# Mutating a nanobody against a DUF4286 domain-containing protein

The target was a DUF4286 domain-containing protein from an Acidobacteriota bacterium: MLVYEVTVCLQYADEEAFRGFMTEAHIPDIVATGCFDQVSFQRLGEKHFRTQYQALHQEDLDRYLTQHAPQFREDFLKHFPGETEVERQVWTIEQSWS

The starting nanobody, numbered sequentially along its chain, was: QVQLVESGGGLVQTGGSLRLSCAASGRTFSLVSMGWFRQAPGKEREFVSSIFWSDGSTFYANSVKGRFTISRDNAKNTVYLQMNSLKAEDTAVYYCAARLIVDDTGYSYRLKLYWGQGTQVTVSS

Folding the sequences together gives this model.
Amino acid sequence: MLVYEVTVCLQYADEEAFRGFMTEAHIPDIVATGCFDQVSFQRLGEKHFRTQYQALHQEDLDRYLTQHAPQFREDFLKHFPGETEVERQVWTIEQSWS
Amino acid sequence: QVQLVESGGGLVQTGGSLRLSCAASGRTFSLVSMGWFRQAPGKEREFVSSIFWSDGSTFYANSVKGRFTISRDNAKNTVYLQMNSLKAEDTAVYYCAARLIVDDTGYSYRLKLYWGQGTQVTVSS
Repeated sequence: MLVYEVTVCLQYADEEAFRGFMTEAHIPDIVATGCFDQVSFQRLGEKHFRTQYQALHQEDLDRYLTQHAPQFREDFLKHFPGETEVERQVWTIEQSWS
Repeated sequence: QVQLVESGGGLVQTGGSLRLSCAASGRTFSLVSMGWFRQAPGKEREFVSSIFWSDGSTFYANSVKGRFTISRDNAKNTVYLQMNSLKAEDTAVYYCAARLIVDDTGYSYRLKLYWGQGTQVTVSS
């Protein structure tokens, strides 16, 4: 299992507008690709957000990265053209407990 | 490494015009956008305008829409800001900025912002 993680520190955009875009359009459209089985949208204090997209298999993540990610990245950056603090990384889940 | 060289700032009267330029050099192959920010005395740096390198899409802060026009010359990796109908509140240091994707491993990346040295724009009545 893998986690595709995107972190955004807002510098200039309105926080309410960002939250609306993420929750009403961007994240739902990414979920609709069928590449991820769980998604969480998290906040660390003011203007610091993280979205974690869990893929069951490497093939699901690779499909997202090759077929969808470039368009979603461009759409995000065009909606927030002044924002510069964006980081992406991928985690491998070593073990889970429940 | 990317270097940004700005020019075109100066002193102008209210209602006047200035044209800023910024040339990018160095490793520009992952350039996402170029643009302009400004910082007035005692205020935070703010977004002014940007242009996407992929398709030439332009974006403006509400305070400059209709008065400022951003353009590019792809061959020179150069961006221009035409500033018309200048007002006293446009007085600021204007910074060229370039957004690049860096450290791209296919699974990881981050945005990197490169800044110019800034050029003073002063609008007097």

All structures and outcomes here were computed by prediction, and none was measured in a laboratory.

Variant 1. The binder mutations D55->I in CDR2 and L111->F in CDR3 gave much lower predicted affinity than the starting design. D55 had formed a salt bridge with target K78, despite lying near the like-charged E74. L111 had rested against target L77, T84 and V86. The variant could not be placed reliably, so either the lost charge or the bulkier ring might have been responsible.

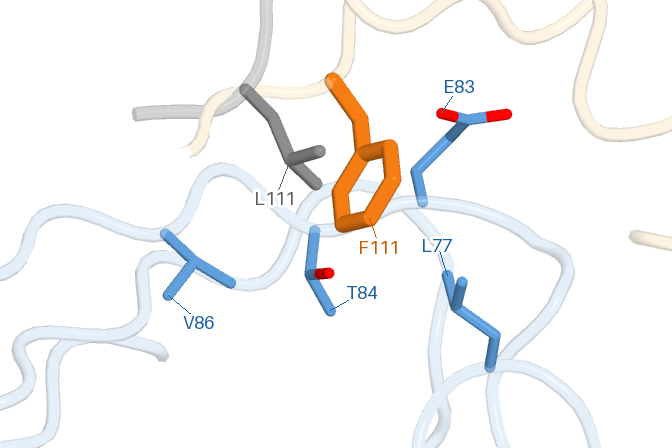
L111->F is shown with the old side chain in gray, the new one in orange, and target L77, E83, T84 and V86 in blue. The close-ups each come from a single predicted structure, whose polar contacts are dashed; the text goes by what most predictions agree on, which may be fewer bonds.

Variant 2. With Y109->F in CDR3, predicted affinity was higher, and this became the working design. The tyrosine had lain against target R73 and R88, with a backbone hydrogen bond to R88. Phenylalanine kept both neighbors and added target V86, though the backbone bond and two contacts elsewhere dropped out. The hydroxyl was evidently dispensable, but these mixed changes did not clearly explain the gain.

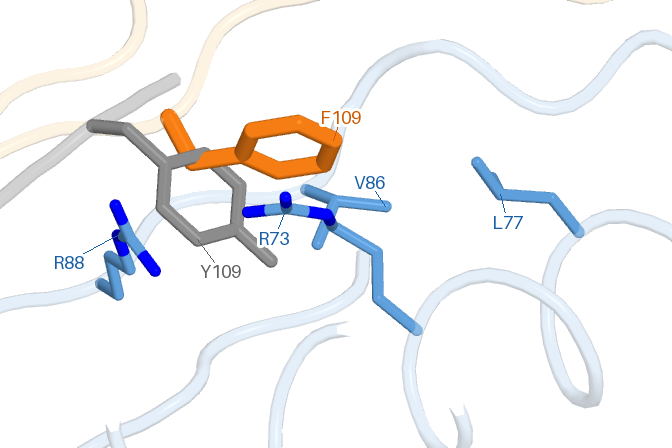
Y109->F is shown with target R73, L77, V86 and R88.

Variant 3. Y107->D, also in CDR3, left predicted affinity far lower. In the working design the tyrosine only grazed target R88, Q89 and V90, and aspartate did the same, so the contacts offered no explanation. Perhaps the ring helped to shape the loop in a way that a short, charged side chain could not.

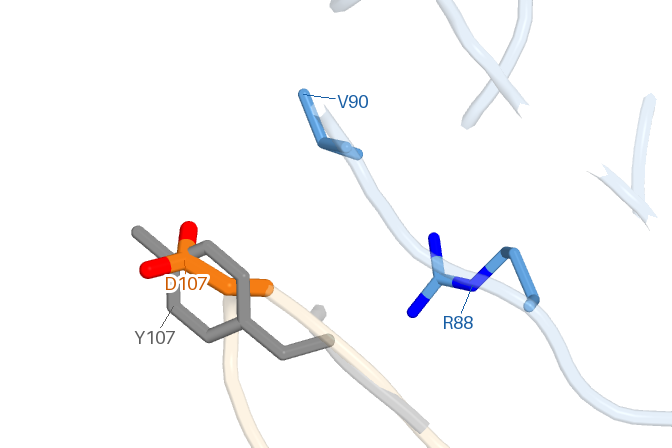
Y107->D is shown with target R88 and V90.

Variant 4. Two CDR3 mutations, D104->H and Y107->L, lowered predicted affinity sharply. Binder D104 had made salt bridges with target R73 and R88, which a mostly neutral histidine would be unlikely to replace. Leucine meanwhile removed the ring at 107. No dependable pose emerged, and the two effects could not be separated.

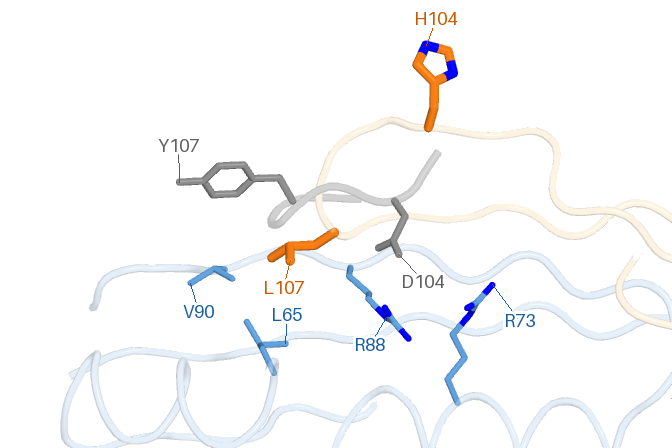
Y107->L and D104->H are shown with target L65, R73, R88 and V90.

Variant 5. Predicted affinity was lower with F52->L in CDR2. Phenylalanine had covered E74, L77 and K78 on a target helix, whereas leucine reached only the last two. Binder S57 also lost its hydrogen bond to target K78, and binder R99 its bond to the backbone of target L77. New contacts at binder F47 and Y107 did not compensate, suggesting that the helix was better served by a broad ring.

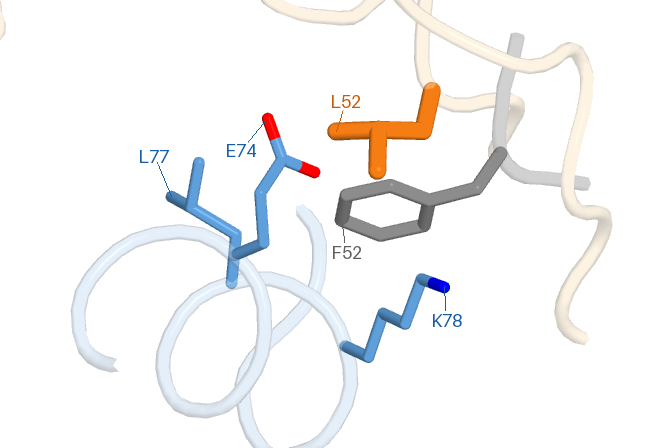
F52->L is shown with target E74, L77 and K78.

Variant 6. Pairing D55->I with L111->I gave much lower predicted affinity. Again the variant had no trustworthy pose. Isoleucine was a mild replacement for the leucine lying on target L77 and T84, while the other mutation removed the salt bridge to target K78. Having now appeared in two such variants, D55->I was the likelier cause, though it was not tested alone.

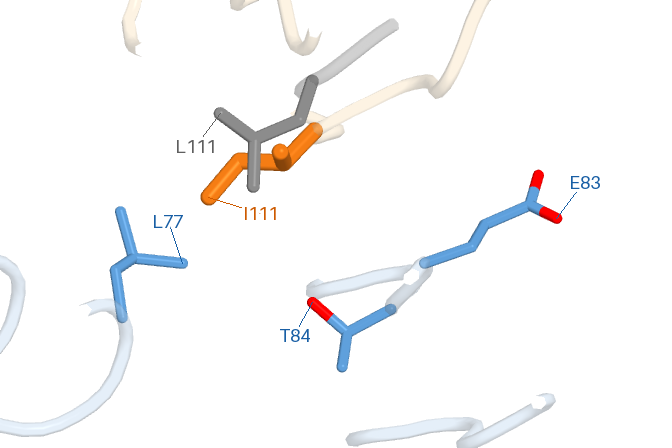
L111->I is shown with target L77, E83 and T84.

Variant 7. The CDR2 mutations F52->I and S54->R brought a large drop in predicted affinity. The first removed the ring from the target helix. The second replaced a serine hydrogen-bonded to target E74 with a long, positive side chain. Arginine might have paired with that glutamate, or been repelled by target K78, but the pose was too uncertain to tell.

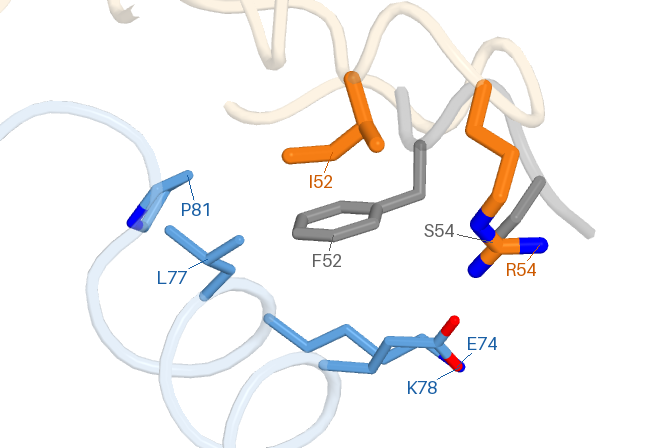
F52->I and S54->R are shown with target E74, L77, K78 and P81.

Variant 8. On its own, D104->V made predicted affinity much lower. Valine could not form the aspartate's salt bridges to target R73 and R88, and the binder no longer settled into a reliable position. This single mutation suggested that a negative charge near those arginines mattered, consistent with variant 4.

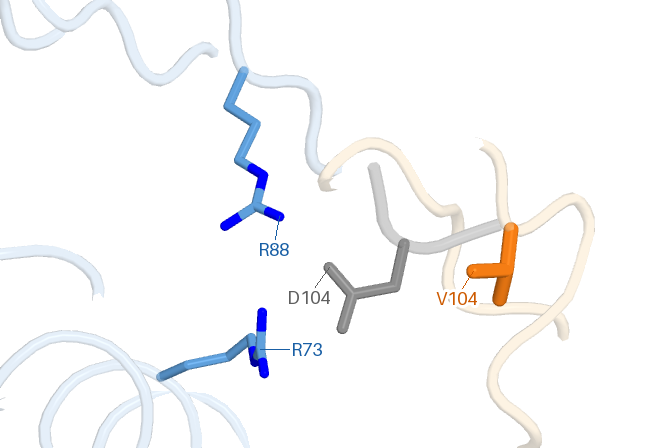
D104->V is shown with target R73 and R88, with the variant laid onto the earlier design's pose.

Variant 9. Y107->F together with L111->I raised predicted affinity, and both were carried forward. Where Y107 had only brushed the target, F107 made a backbone hydrogen bond with target V90. I111 kept target L77 and traded T84 for V86, to which it also bonded through the backbone. CDR3 thus seemed to pair more closely with the target strand, though neither mutation could take sole credit. Isoleucine was evidently acceptable at 111, which deepened the suspicion of D55->I.

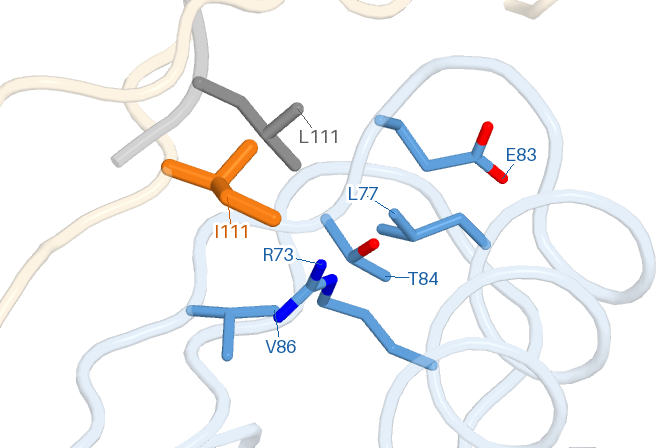
L111->I is shown with target R73, L77, E83, T84 and V86.

Variant 10. Predicted affinity was higher with F52->Y in CDR2 and S108->I in CDR3, making this the working design. The ring at 52 stayed on target L77 and K78 and exchanged P81 for E74, a polar neighbor that might suit a tyrosine. I108 only skimmed target R88 and Q89, whereas serine had sat against Q89, and binder I111 lost its packing on target V86. The contacts did not reveal which mutation helped.

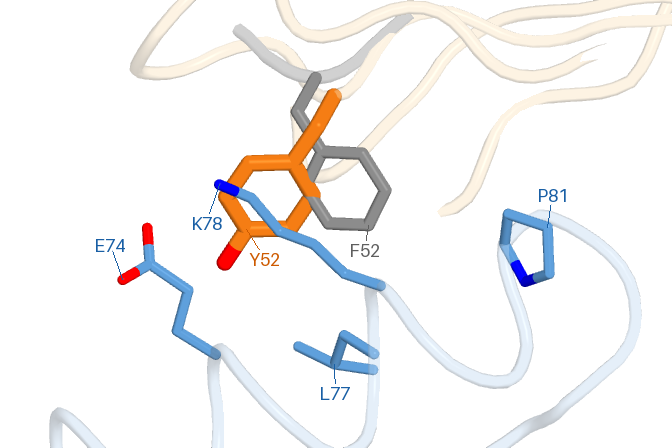
F52->Y is shown with target E74, L77, K78 and P81.

Variant 11. For F59->I in CDR2 with I108->E in CDR3, predicted affinity was far lower. F59 had spanned target K78 and P81, but isoleucine touched only the proline. E108 put a negative charge beside target E87, where repulsion was plausible. Binder S50 also lost its hydrogen bond to the target P81 backbone, and framework residues F37 and R45 slipped off target E83 and Y12, respectively.

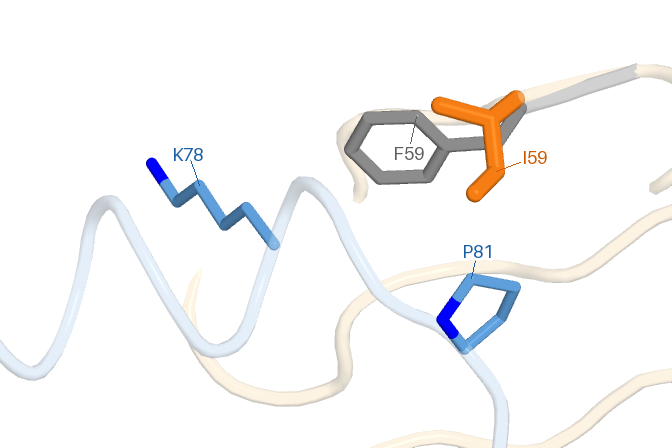
F59->I is shown with target K78 and P81, with the old binder laid onto the new pose.

Variant 12. S50->Y in CDR2 and G106->P in CDR3 together lowered predicted affinity. The small serine had donated a hydrogen bond to the backbone of target P81, while tyrosine merely leaned on that residue. Position 106 made little contact before or after, although proline could have constrained the loop. Either change might have caused the decline.

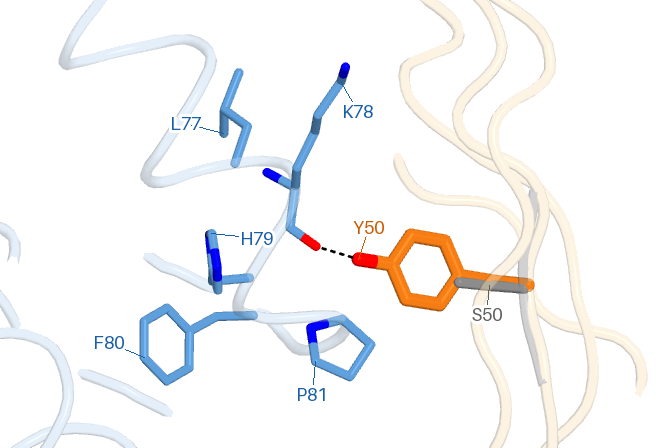
S50->Y is shown with target L77, K78, H79, F80 and P81, with the old binder laid onto the new pose.

Variant 13. Much lower predicted affinity followed F109->Q and L113->S in CDR3. Glutamine kept the backbone bond that F109 now made with target R88 and added another hydrogen bond there, but gave up the packing on R73 and R88. Serine held on to target E85 while losing the leucine's contacts with Q11 and E83. Both backbone bonds survived, so the loss probably lay in side-chain packing.

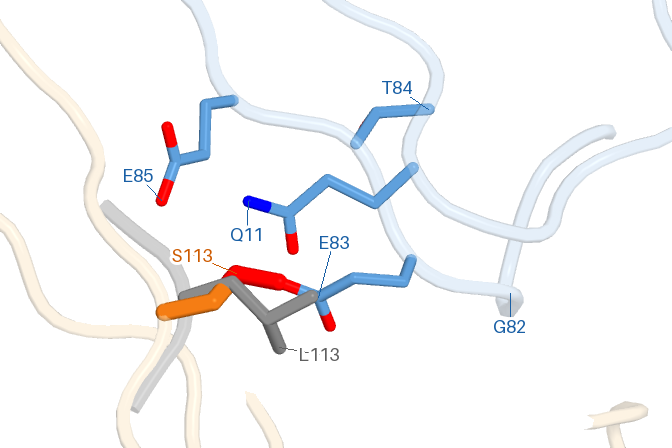
L113->S is shown with target Q11, G82, E83, T84 and E85.

Variant 14. The CDR3 pair G106->D and F109->E gave higher predicted affinity and entered the working design. Glutamate kept the contact with target R73 and the backbone bond to R88, and formed salt bridges with both arginines, which neutral glutamine could not do. D106 hardly reached target Q89. Binder F107 exchanged its backbone bond to target V90 for packing on E87 and Q89, and binder I108 reached target Y4. The salt bridges were a plausible source of the gain, although E109 was not tested alone.

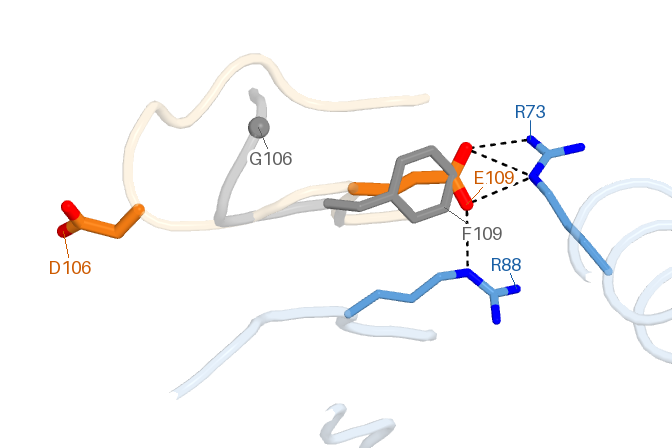
F109->E and G106->D are shown with target R73 and R88.

Variant 15. With F107->M and K112->S in CDR3, predicted affinity fell steeply. Methionine only grazed the target strand, losing the ring's packing on E87 and Q89. K112 had lain along target E85 and formed a salt bridge with E87, whereas serine scarcely reached E85. Binder I108 also lost its hold on target Y4 and R88, suggesting that this whole stretch had loosened.

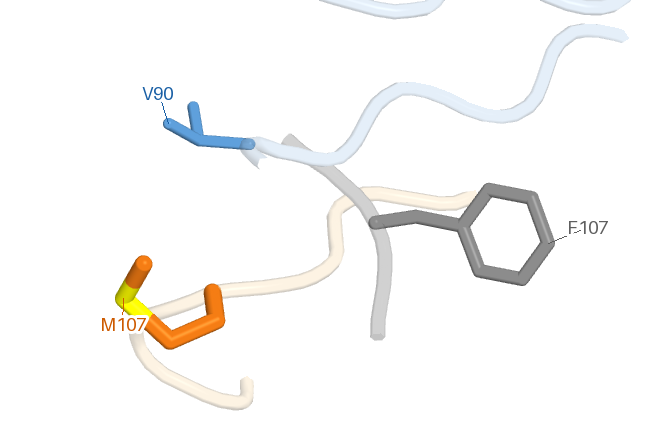
F107->M is shown with target V90, with the old binder laid onto the new pose.

Variant 16. I101->F and L113->I, both in CDR3, yielded much lower predicted affinity. I101 had been at the fringe of target R73, and phenylalanine made no lasting contact. I113 retained the leucine's contacts with target Q11 and E85 and added T84. Elsewhere, however, binder K112 lost its salt bridge to target E87, and binder E109 its packing on target R73. Either mutation might have shifted the loop.

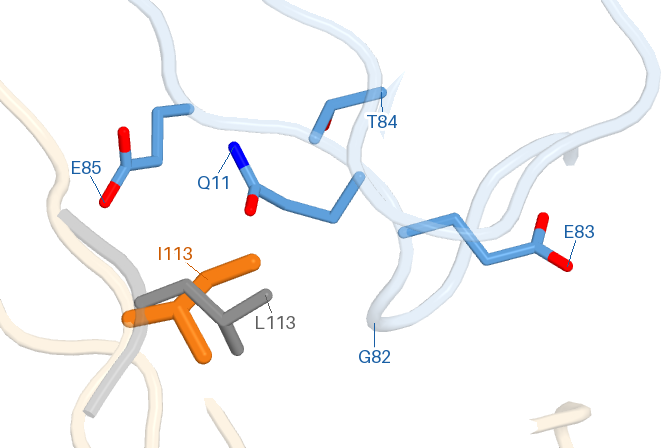
L113->I is shown with target Q11, G82, E83, T84 and E85.

The best design overall was variant 14, with a confidently modelled interface and much higher predicted affinity than the start. It differed from the start by F52->Y, G106->D, Y107->F, S108->I, Y109->E and L111->I.

Its sequence was: QVQLVESGGGLVQTGGSLRLSCAASGRTFSLVSMGWFRQAPGKEREFVSSIYWSDGSTFYANSVKGRFTISRDNAKNTVYLQMNSLKAEDTAVYYCAARLIVDDTDFIERIKLYWGQGTQVTVSS

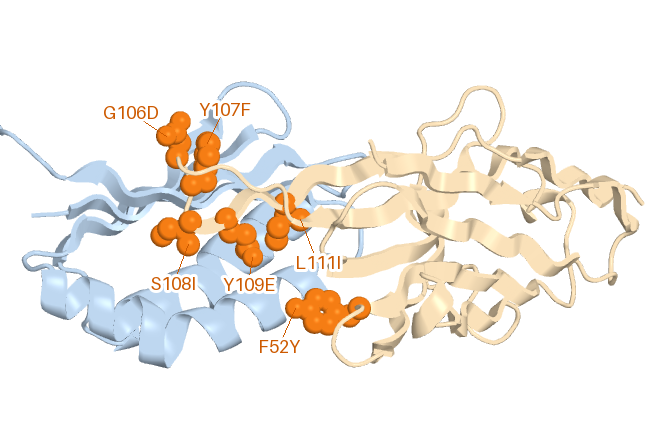
The whole final complex is shown with the target in pale blue, the binder in pale orange, and the side chains that differ from the start as orange spheres.

For this target, the predictions favored a CDR3 that paired through its backbone with the strand from E85 to R88 and matched the charges along it. Binder E109 met target R73 and R88, while binder R110 and K112 met target E87. D104 was worth keeping on the evidence of variant 8, although it was not among the final contacts. The best design also had an aromatic ring at binder position 107, isoleucines at 108 and 111, and leucine at 113.

On the target helix, the predictions favored an aromatic residue at binder position 52 over E74, L77 and K78, with binder D55 and S57 engaging the lysine. Around target P81, they favored keeping the binder's small S50, aromatic F59 and backbone-binding R99, while framework residues F37, R45 and W115 covered target Y12.

The clearest things to avoid, each tested alone, were valine at binder position 104, aspartate at 107 and leucine at 52. Paired mutations argued more tentatively against removing the charges of D55 or K112, replacing L113, or placing an acid at 108 beside target E87.